The target was ADP-ribose pyrophosphatase.

Target sequence: MAERSDRLRWRIHGERTVYDNRWVKLKLVDVEPPDGSRFEHHVVKLDHVVIALVVNEREEVLTLWRYRFAIDQWGYELIGGLVEEGEELAGTAAREVEEETGYRPVGEPEHLISFQPLPGMVDSPVDVFVIRDVEKVGEPTDAEEAARLEWIPIARMVELVGRGEVLGAGAIVPLMYYLASRGSGAAGSR

Starting nanobody, numbered sequentially along its chain: QLQLVETGGGLVKPGGSLRLSCVVSGFKIFKNRMAWVRQAPGKELEWVSSINERKGYTNYEDSVKGRFTISTDNAKNTLYLQMSSLKPEDTAVYYCARLNYDLKLYKTVYVHWGQGTQVTVSS

A model of the two together, with the target as the first chain:
Amino acid sequence: MAERSDRLRWRIHGERTVYDNRWVKLKLVDVEPPDGSRFEHHVVKLDHVVIALVVNEREEVLTLWRYRFAIDQWGYELIGGLVEEGEELAGTAAREVEEETGYRPVGEPEHLISFQPLPGMVDSPVDVFVIRDVEKVGEPTDAEEAARLEWIPIARMVELVGRGEVLGAGAIVPLMYYLASRGSGAAGSR
Amino acid sequence: QLQLVETGGGLVKPGGSLRLSCVVSGFKIFKNRMAWVRQAPGKELEWVSSINERKGYTNYEDSVKGRFTISTDNAKNTLYLQMSSLKPEDTAVYYCARLNYDLKLYKTVYVHWGQGTQVTVSS
Repeated sequence: MAERSDRLRWRIHGERTVYDNRWVKLKLVDVEPPDGSRFEHHVVKLDHVVIALVVNEREEVLTLWRYRFAIDQWGYELIGGLVEEGEELAGTAAREVEEETGYRPVGEPEHLISFQPLPGMVDSPVDVFVIRDVEKVGEPTDAEEAARLEWIPIARMVELVGRGEVLGAGAIVPLMYYLASRGSGAAGSR
Repeated sequence: QLQLVETGGGLVKPGGSLRLSCVVSGFKIFKNRMAWVRQAPGKELEWVSSINERKGYTNYEDSVKGRFTISTDNAKNTLYLQMSSLKPEDTAVYYCARLNYDLKLYKTVYVHWGQGTQVTVSS
């Protein structure tokens, strides 16, 4: 299996940048699949995102109801943002929560899952942290007028996901993985 | 190697203007929260202004609101502070600083800054 997997790996012969700015990098990668064909494939590089899954003792999740222009939709999301250069990922989670809400984590955020939303074409690393306890320490310094904070029972979030009211992998993946992980007697199989 | 180099300070009369510059190397100002801080003679370090360009936010200490403007030029990786209506109490050494969230302290701290540039507001 390992030898076959190595032969199935694509060869990368180089890359060239098509578009590069402070927000997004688009490149063409010169690839060679195992069949020996050779072509350039688009790859988009996006900055590292951290998502905060904030869950209180009543099993409610802190959510944002917001509009996303790119898909012309309203929906529920989790708090998150881009990692600052030199910042620890757990620090990004804590900072984003404090900036958006004025709440500060009590205790260190715990890593839940890493994933790539669209690995076929987009290199967009996402890390999720669980924050169980928060305390109000001030007013939000980064609250958006167009977004509304809401504590929602996590059990209700499952239904909202099924209705298509939860936007994107950055909310759906953390919510579903969190629920599946805490109810699993198969922890040893992970 | 990380470097932050402040320039543009000097002597100016009350009511005058100055523009401070901070040229940064070793990291991208766009990917960081940046600040101007100052220290007057015999005083503690005082936060003046900060910018988070990714989020489009600027913030100012109350005594400088409406007189100072923080901005960036990402192509030059340079942070600016435009100061106008300067007062004698604005006299200080001004530092350009990089901000990070410190998990042990549970707060934003200054992690890098330059050597500073002197601003003197005097008759």

All structures and binding effects described here were computed from models, and none was measured.

The first variant, L103->N in the binder's CDR3, was a poorer predicted binder than the starting design. The leucine had rested against target E88, A90 and G91, where a loop runs into a helix. With asparagine, the binder could not be placed reliably. A polar amide was probably a poor substitute for a hydrocarbon side chain over these small residues, and leucine stayed.

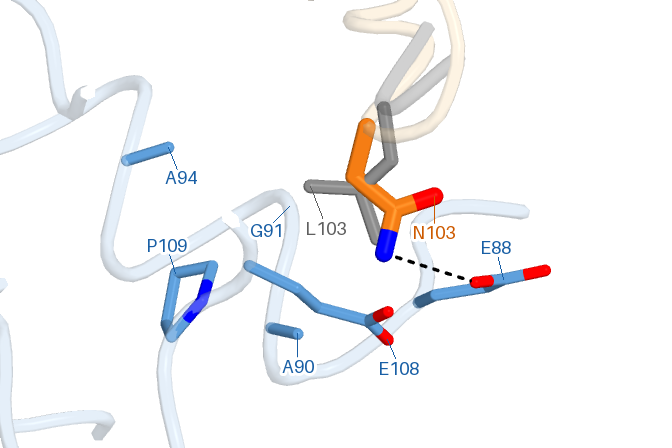
L103->N is shown near target E88, A90 and G91, with the old side chain gray, the new one orange and target residues blue. These views use one predicted model apiece and draw its polar contacts as dashes; only those that persist from model to model count as bonds in the text.

Y106->L, also in CDR3, was predicted to be advantageous and became the running best. The tyrosine had lain against target R104 and G107, with hydrogen bonds from its own backbone to R104 and from its side chain to the backbone of G107 and E108. Leucine only grazed the target from R104 to G107, while binder L103 gained contact with target E108. These contacts did not readily explain the gain, although the smaller side chain may have let the loop settle more comfortably.

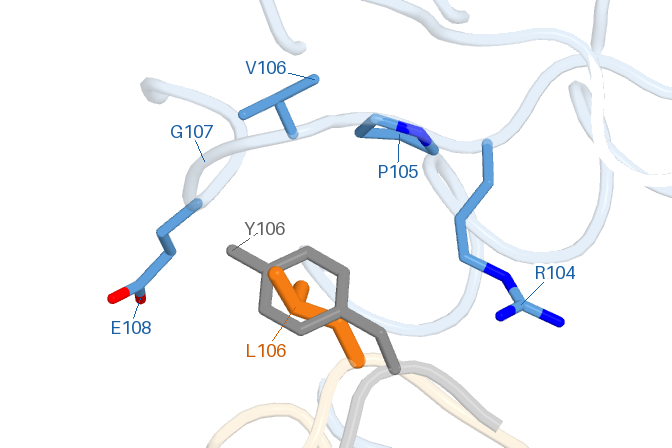
Y106->L is shown beside the target stretch from R104 to E108.

The paired CDR3 replacements N100->I/T108->Y were expected to help, and both were carried forward. Isoleucine exchanged the asparagine's hydrogen bond to the backbone of target E85 for packing against G86. The threonine had made no lasting contact, whereas tyrosine reached target E84 and R95 and hydrogen-bonded to E84.

Nearby, binder R33 lost its salt bridge and packing with target E84, and binder N52 gained a hydrogen bond to that glutamate. Binder K31 stopped packing against target E85, while binder R54 and Y101 picked up target W23 and E87, respectively. The added aromatic surface offered a plausible explanation, but neither replacement was tried alone, so the credit could not be divided.

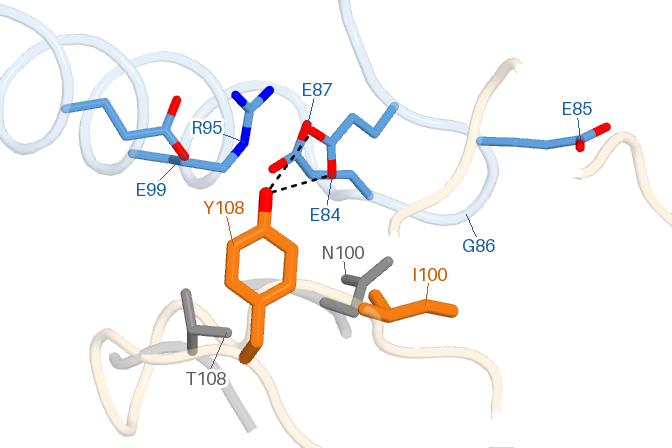
N100->I/T108->Y is shown with target E84, E85, G86 and R95.

In CDR1, K28->T was predicted to stabilize the complex and joined the running best. Both lysine and threonine hydrogen-bonded to target E85 through their backbone, so the contacts left the gain unexplained. A short, branched side chain may have favored a suitable loop shape.

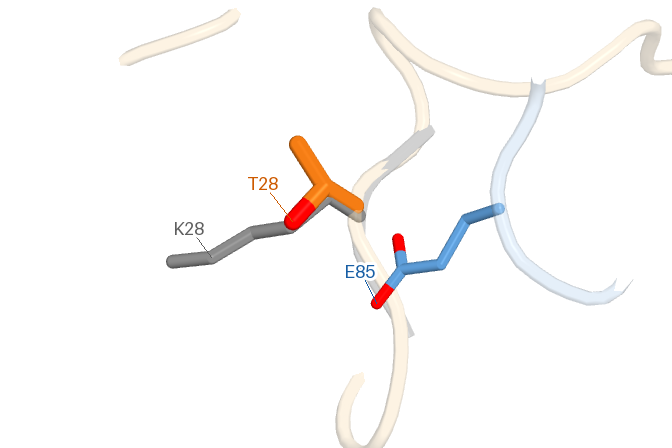
K28->T is shown next to target E85.

N32->K, further along CDR1, was predicted to be severely damaging and was set aside. In the running best, the asparagine had only brushed target E85, and the lysine variant had no dependable binding geometry. A nearby glutamate was evidently not enough to make a positive charge useful, perhaps because the longer chain lacked room.

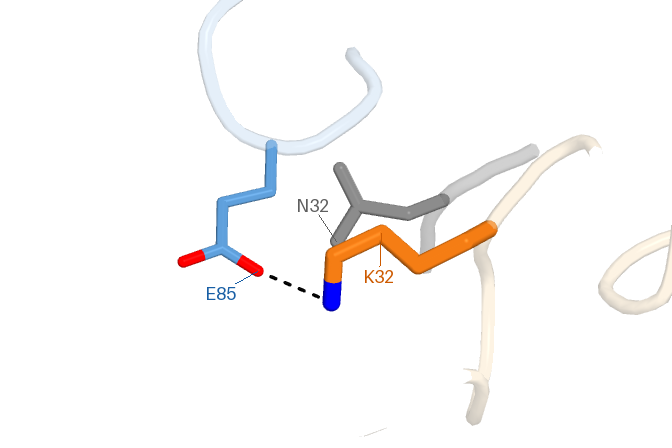
N32->K is drawn with target E85.

The CDR2 replacement E53->Q gave a far poorer predicted binder than the running best. The glutamate had formed a salt bridge with R22 in a target loop, and with glutamine the binder's position became uncertain. Because glutamine keeps roughly the same size and shape, the result pointed to the negative charge as the important feature.

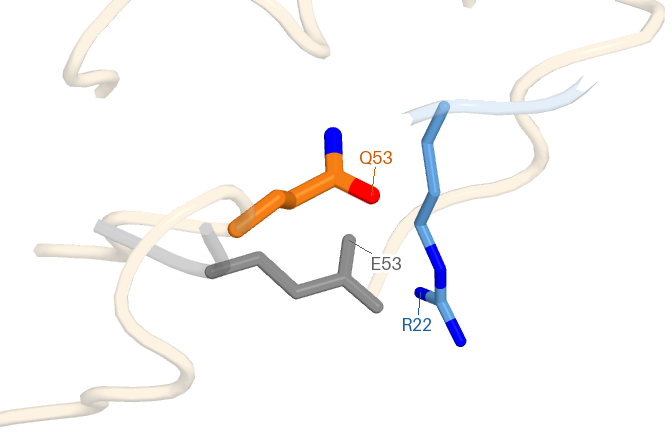
E53->Q is shown alongside target R22.

F30->D in CDR1 was expected to hurt badly. The phenyl ring had leaned on target R22 and W23, side chains whose flat faces make good partners for an aromatic group. No convincing complex emerged with aspartate. Any attraction to the arginine apparently could not repay the lost packing and the cost of stripping water from a carboxylate.

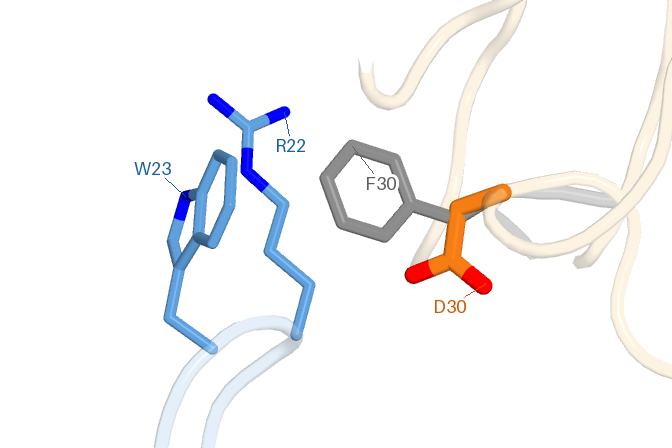
F30->D is superimposed on the earlier design's pose, with target R22 and W23.

R54->T in CDR2 was predicted to destabilize the complex, leaving the running best unchanged. Arginine had packed against target W23 and L82, formed a salt bridge with D47 and hydrogen-bonded to the backbone of V83. Threonine kept only the packing. Binder T28, N52 and E53 also lost their polar links to target E85, E84 and R22, respectively. Binder K31 gained packing against target D47 and binder R33 re-engaged target E84, but this seemingly fell short of compensating.

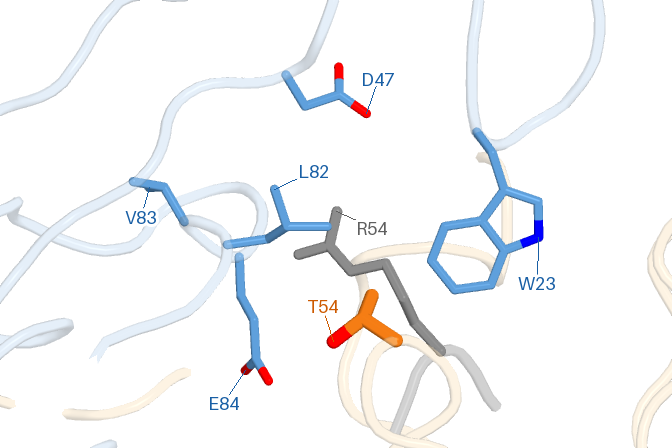
R54->T is shown among target W23, D47, L82 and V83.

At the base of CDR3, R98->H was predicted to be highly damaging. The arginine had donated a hydrogen bond to the backbone of target E85, a residue that histidine scarcely reached. The main-chain hydrogen bond between binder K31 and target E85 disappeared as well, suggesting that the long arginine helped hold this target loop against CDR1.

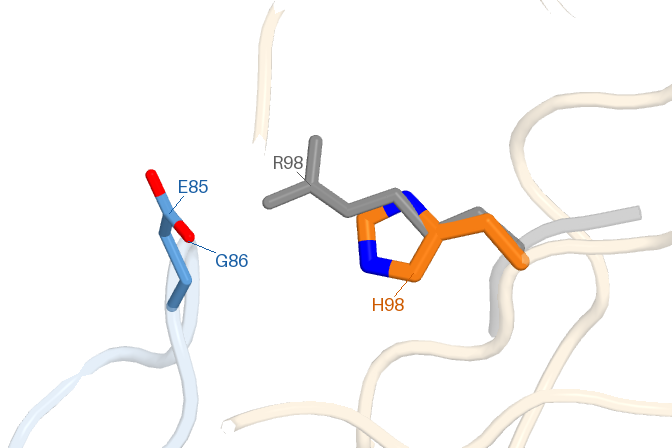
R98->H is shown near target E85 and G86.

The CDR2 variant E53->T/R54->Q was a much poorer predicted binder. It removed the charges that had paired with target R22 and D47, and its orientation on the target was unresolved. The individual effects could not be separated, but the result agreed with the earlier losses on neutralizing either position.

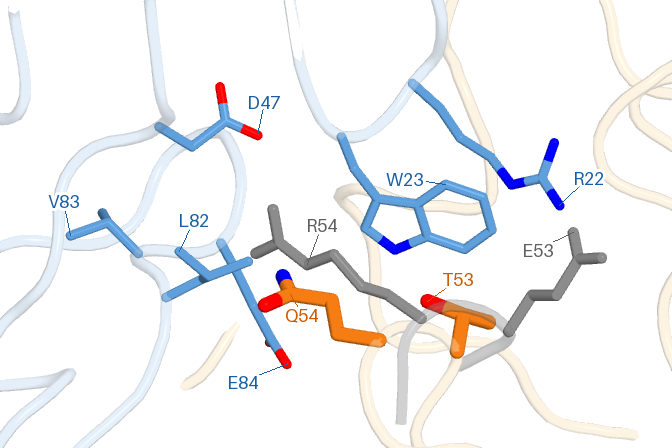
E53->T/R54->Q is drawn with target R22, W23, D47, L82 and V83.

E53->F was predicted to destabilize the complex greatly. An aromatic ring can stack against arginine, yet exchanging the salt bridge to target R22 for that possibility yielded no trustworthy interface. As with glutamine, the missing negative charge was the simplest explanation, possibly compounded by bulk.

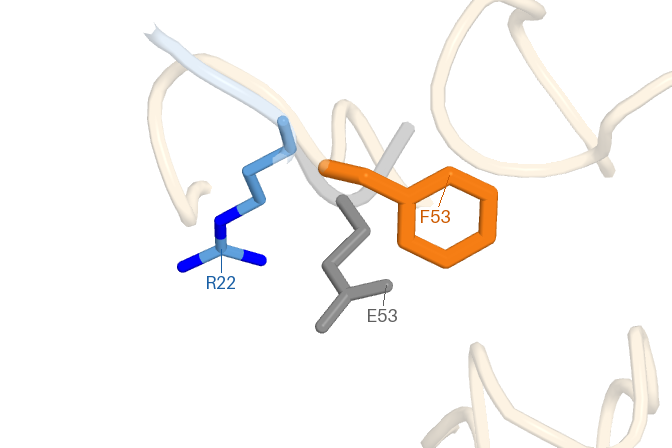
E53->F is shown beside target R22.

R54->K, which preserved the positive charge, was expected to hurt severely. The variant had no well-defined placement, so its contacts could not be read. Lysine lacks the flat, branched guanidinium group that presumably let arginine engage target D47 and the V83 backbone together. Taken with the threonine variant, this suggested that neither packing nor charge alone sufficed, though it did not explain why lysine fared worse.

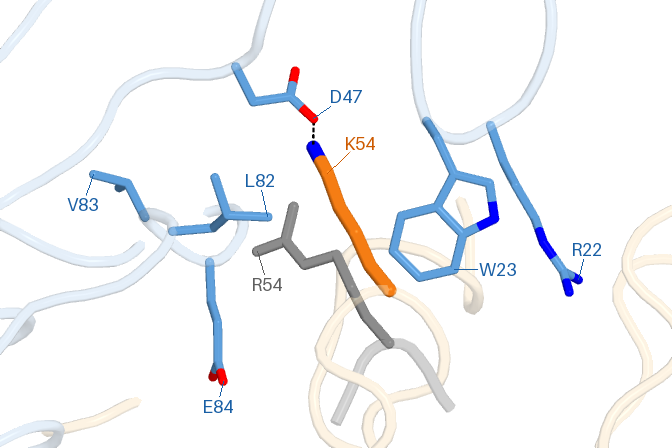
R54->K is shown with target W23, D47, L82 and V83.

F27->S in CDR1 gave a poorer predicted binder. Phenylalanine had made only glancing contact with target E85, and serine formed a hydrogen bond to it. However, binder T28 and N52 lost their hydrogen bonds to target E85 and E84, and binder R54 lost its packing against target W23. Binder R33 regained target E84 but also approached the like charge of target R95. The new bond appeared to come at the price of a less favorable arrangement around it.

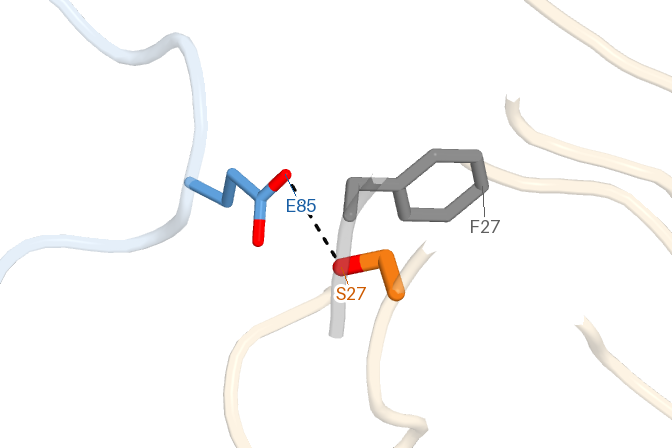
F27->S is drawn next to target E85.

F27->D at the same position was predicted to be very damaging, and no bound arrangement could be assigned with confidence. Besides removing the ring, it would have put a negative charge near target E85, and repulsion may have accounted for the larger penalty.

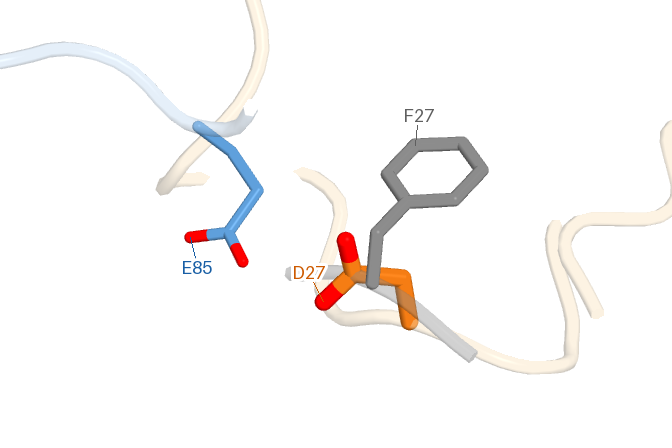
F27->D is shown with target E85.

F27->T was expected to hurt, though less than aspartate. Like serine, threonine hydrogen-bonded to target E85 while binder T28 and N52 lost their hydrogen bonds, and binder R33 again paired with target E84 close to R95. Here the salt bridge from binder E53 to target R22 was also lost. Since every small polar substitute fared worse, the phenylalanine probably supported the shape of CDR1 despite its slight contact with the target.

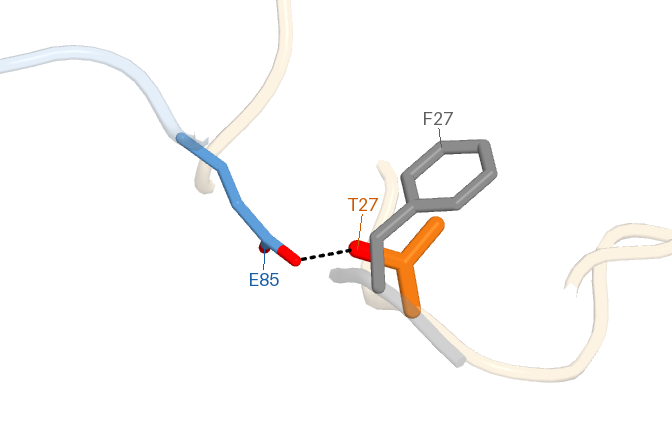
F27->T is shown alongside target E85.

The charge reversal K55->E in CDR2 was predicted to destabilize the complex strongly. Although close to target R95, the lysine had formed salt bridges with target E96, E99 and D142. The glutamate variant lacked a credible binding mode, most likely because repulsion from this acidic cluster outweighed any attraction to the arginine.

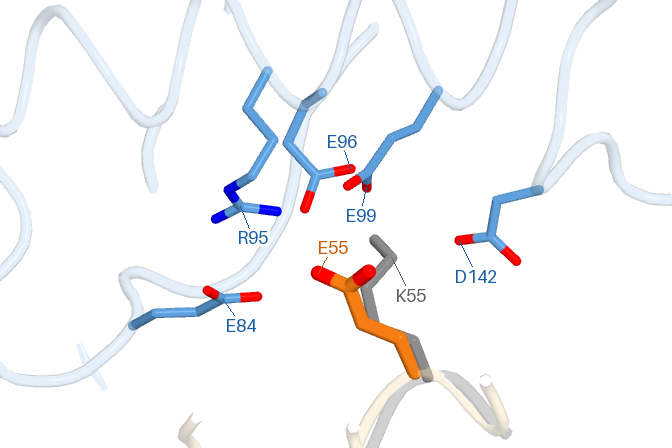
K55->E is overlaid on the earlier design's pose, with target R95, E96, E99 and D142.

Y101->D in CDR3 produced a far poorer predicted binder. The tyrosine had covered target E87 and the helical residues G91 and R95, whereas the aspartate variant could not be positioned with any certainty. The replacement probably both removed a broad packing surface and brought negative charge to an already acidic region.

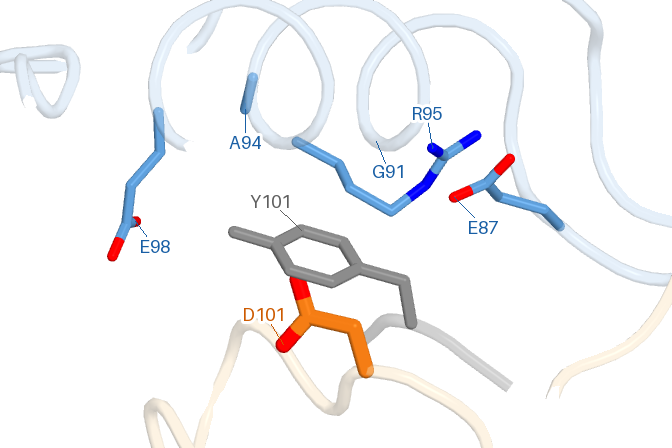
Y101->D is laid onto the earlier design's pose, with target E87, G91, A94, R95 and E98.

The best design overall carried K28->T/N100->I/Y106->L/T108->Y. It was a far better predicted binder than the start, and its interface was modelled with confidence.

Final sequence: QLQLVETGGGLVKPGGSLRLSCVVSGFTIFKNRMAWVRQAPGKELEWVSSINERKGYTNYEDSVKGRFTISTDNAKNTLYLQMSSLKPEDTAVYYCARLIYDLKLLKYVYVHWGQGTQVTVSS

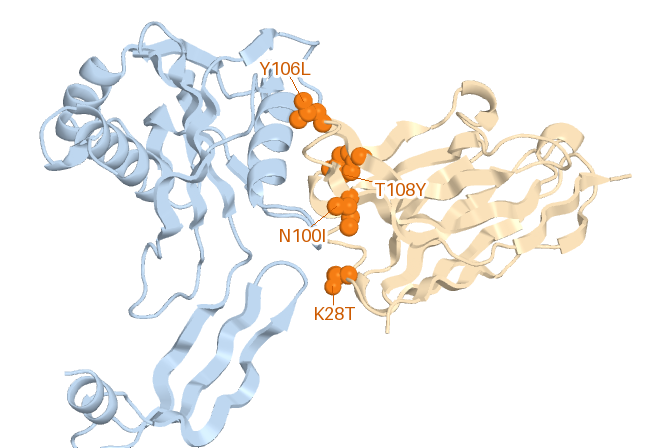
The whole final complex is shown with the target pale blue, the binder pale orange and the side chains that differ from the start as orange spheres.

The predictions favored a binder that matched the target's charges locally: glutamate at binder position 53 for target R22, arginine specifically at 54 for target D47 and the V83 backbone, and lysine at 55 for the acidic cluster around target E96. The target loop bearing E84 and E85 was held by hydrogen bonds from the backbone of binder T28 and K31 and from the side chains of binder N52, R98 and Y108.

Around these polar contacts, the predictions favored aromatic rings at binder positions 30 and 101, for the target's R22 and W23 patch and its helix, and leucines at 103 and 106. In the final model, binder L106 lay against target R104 and bonded to it through the backbone. Binder I100 and Y108 were favored as a pair, while F27 and T28 were preferred for reasons that may lie in loop shape. The changes to avoid were neutralizing or reversing the CDR2 charges, shortening the binder's arginines at 54 and 98, putting lysine at 32, and trading the rings at 27, 30 and 101 or the leucine at 103 for small polar or acidic side chains, even where a new hydrogen bond was on offer.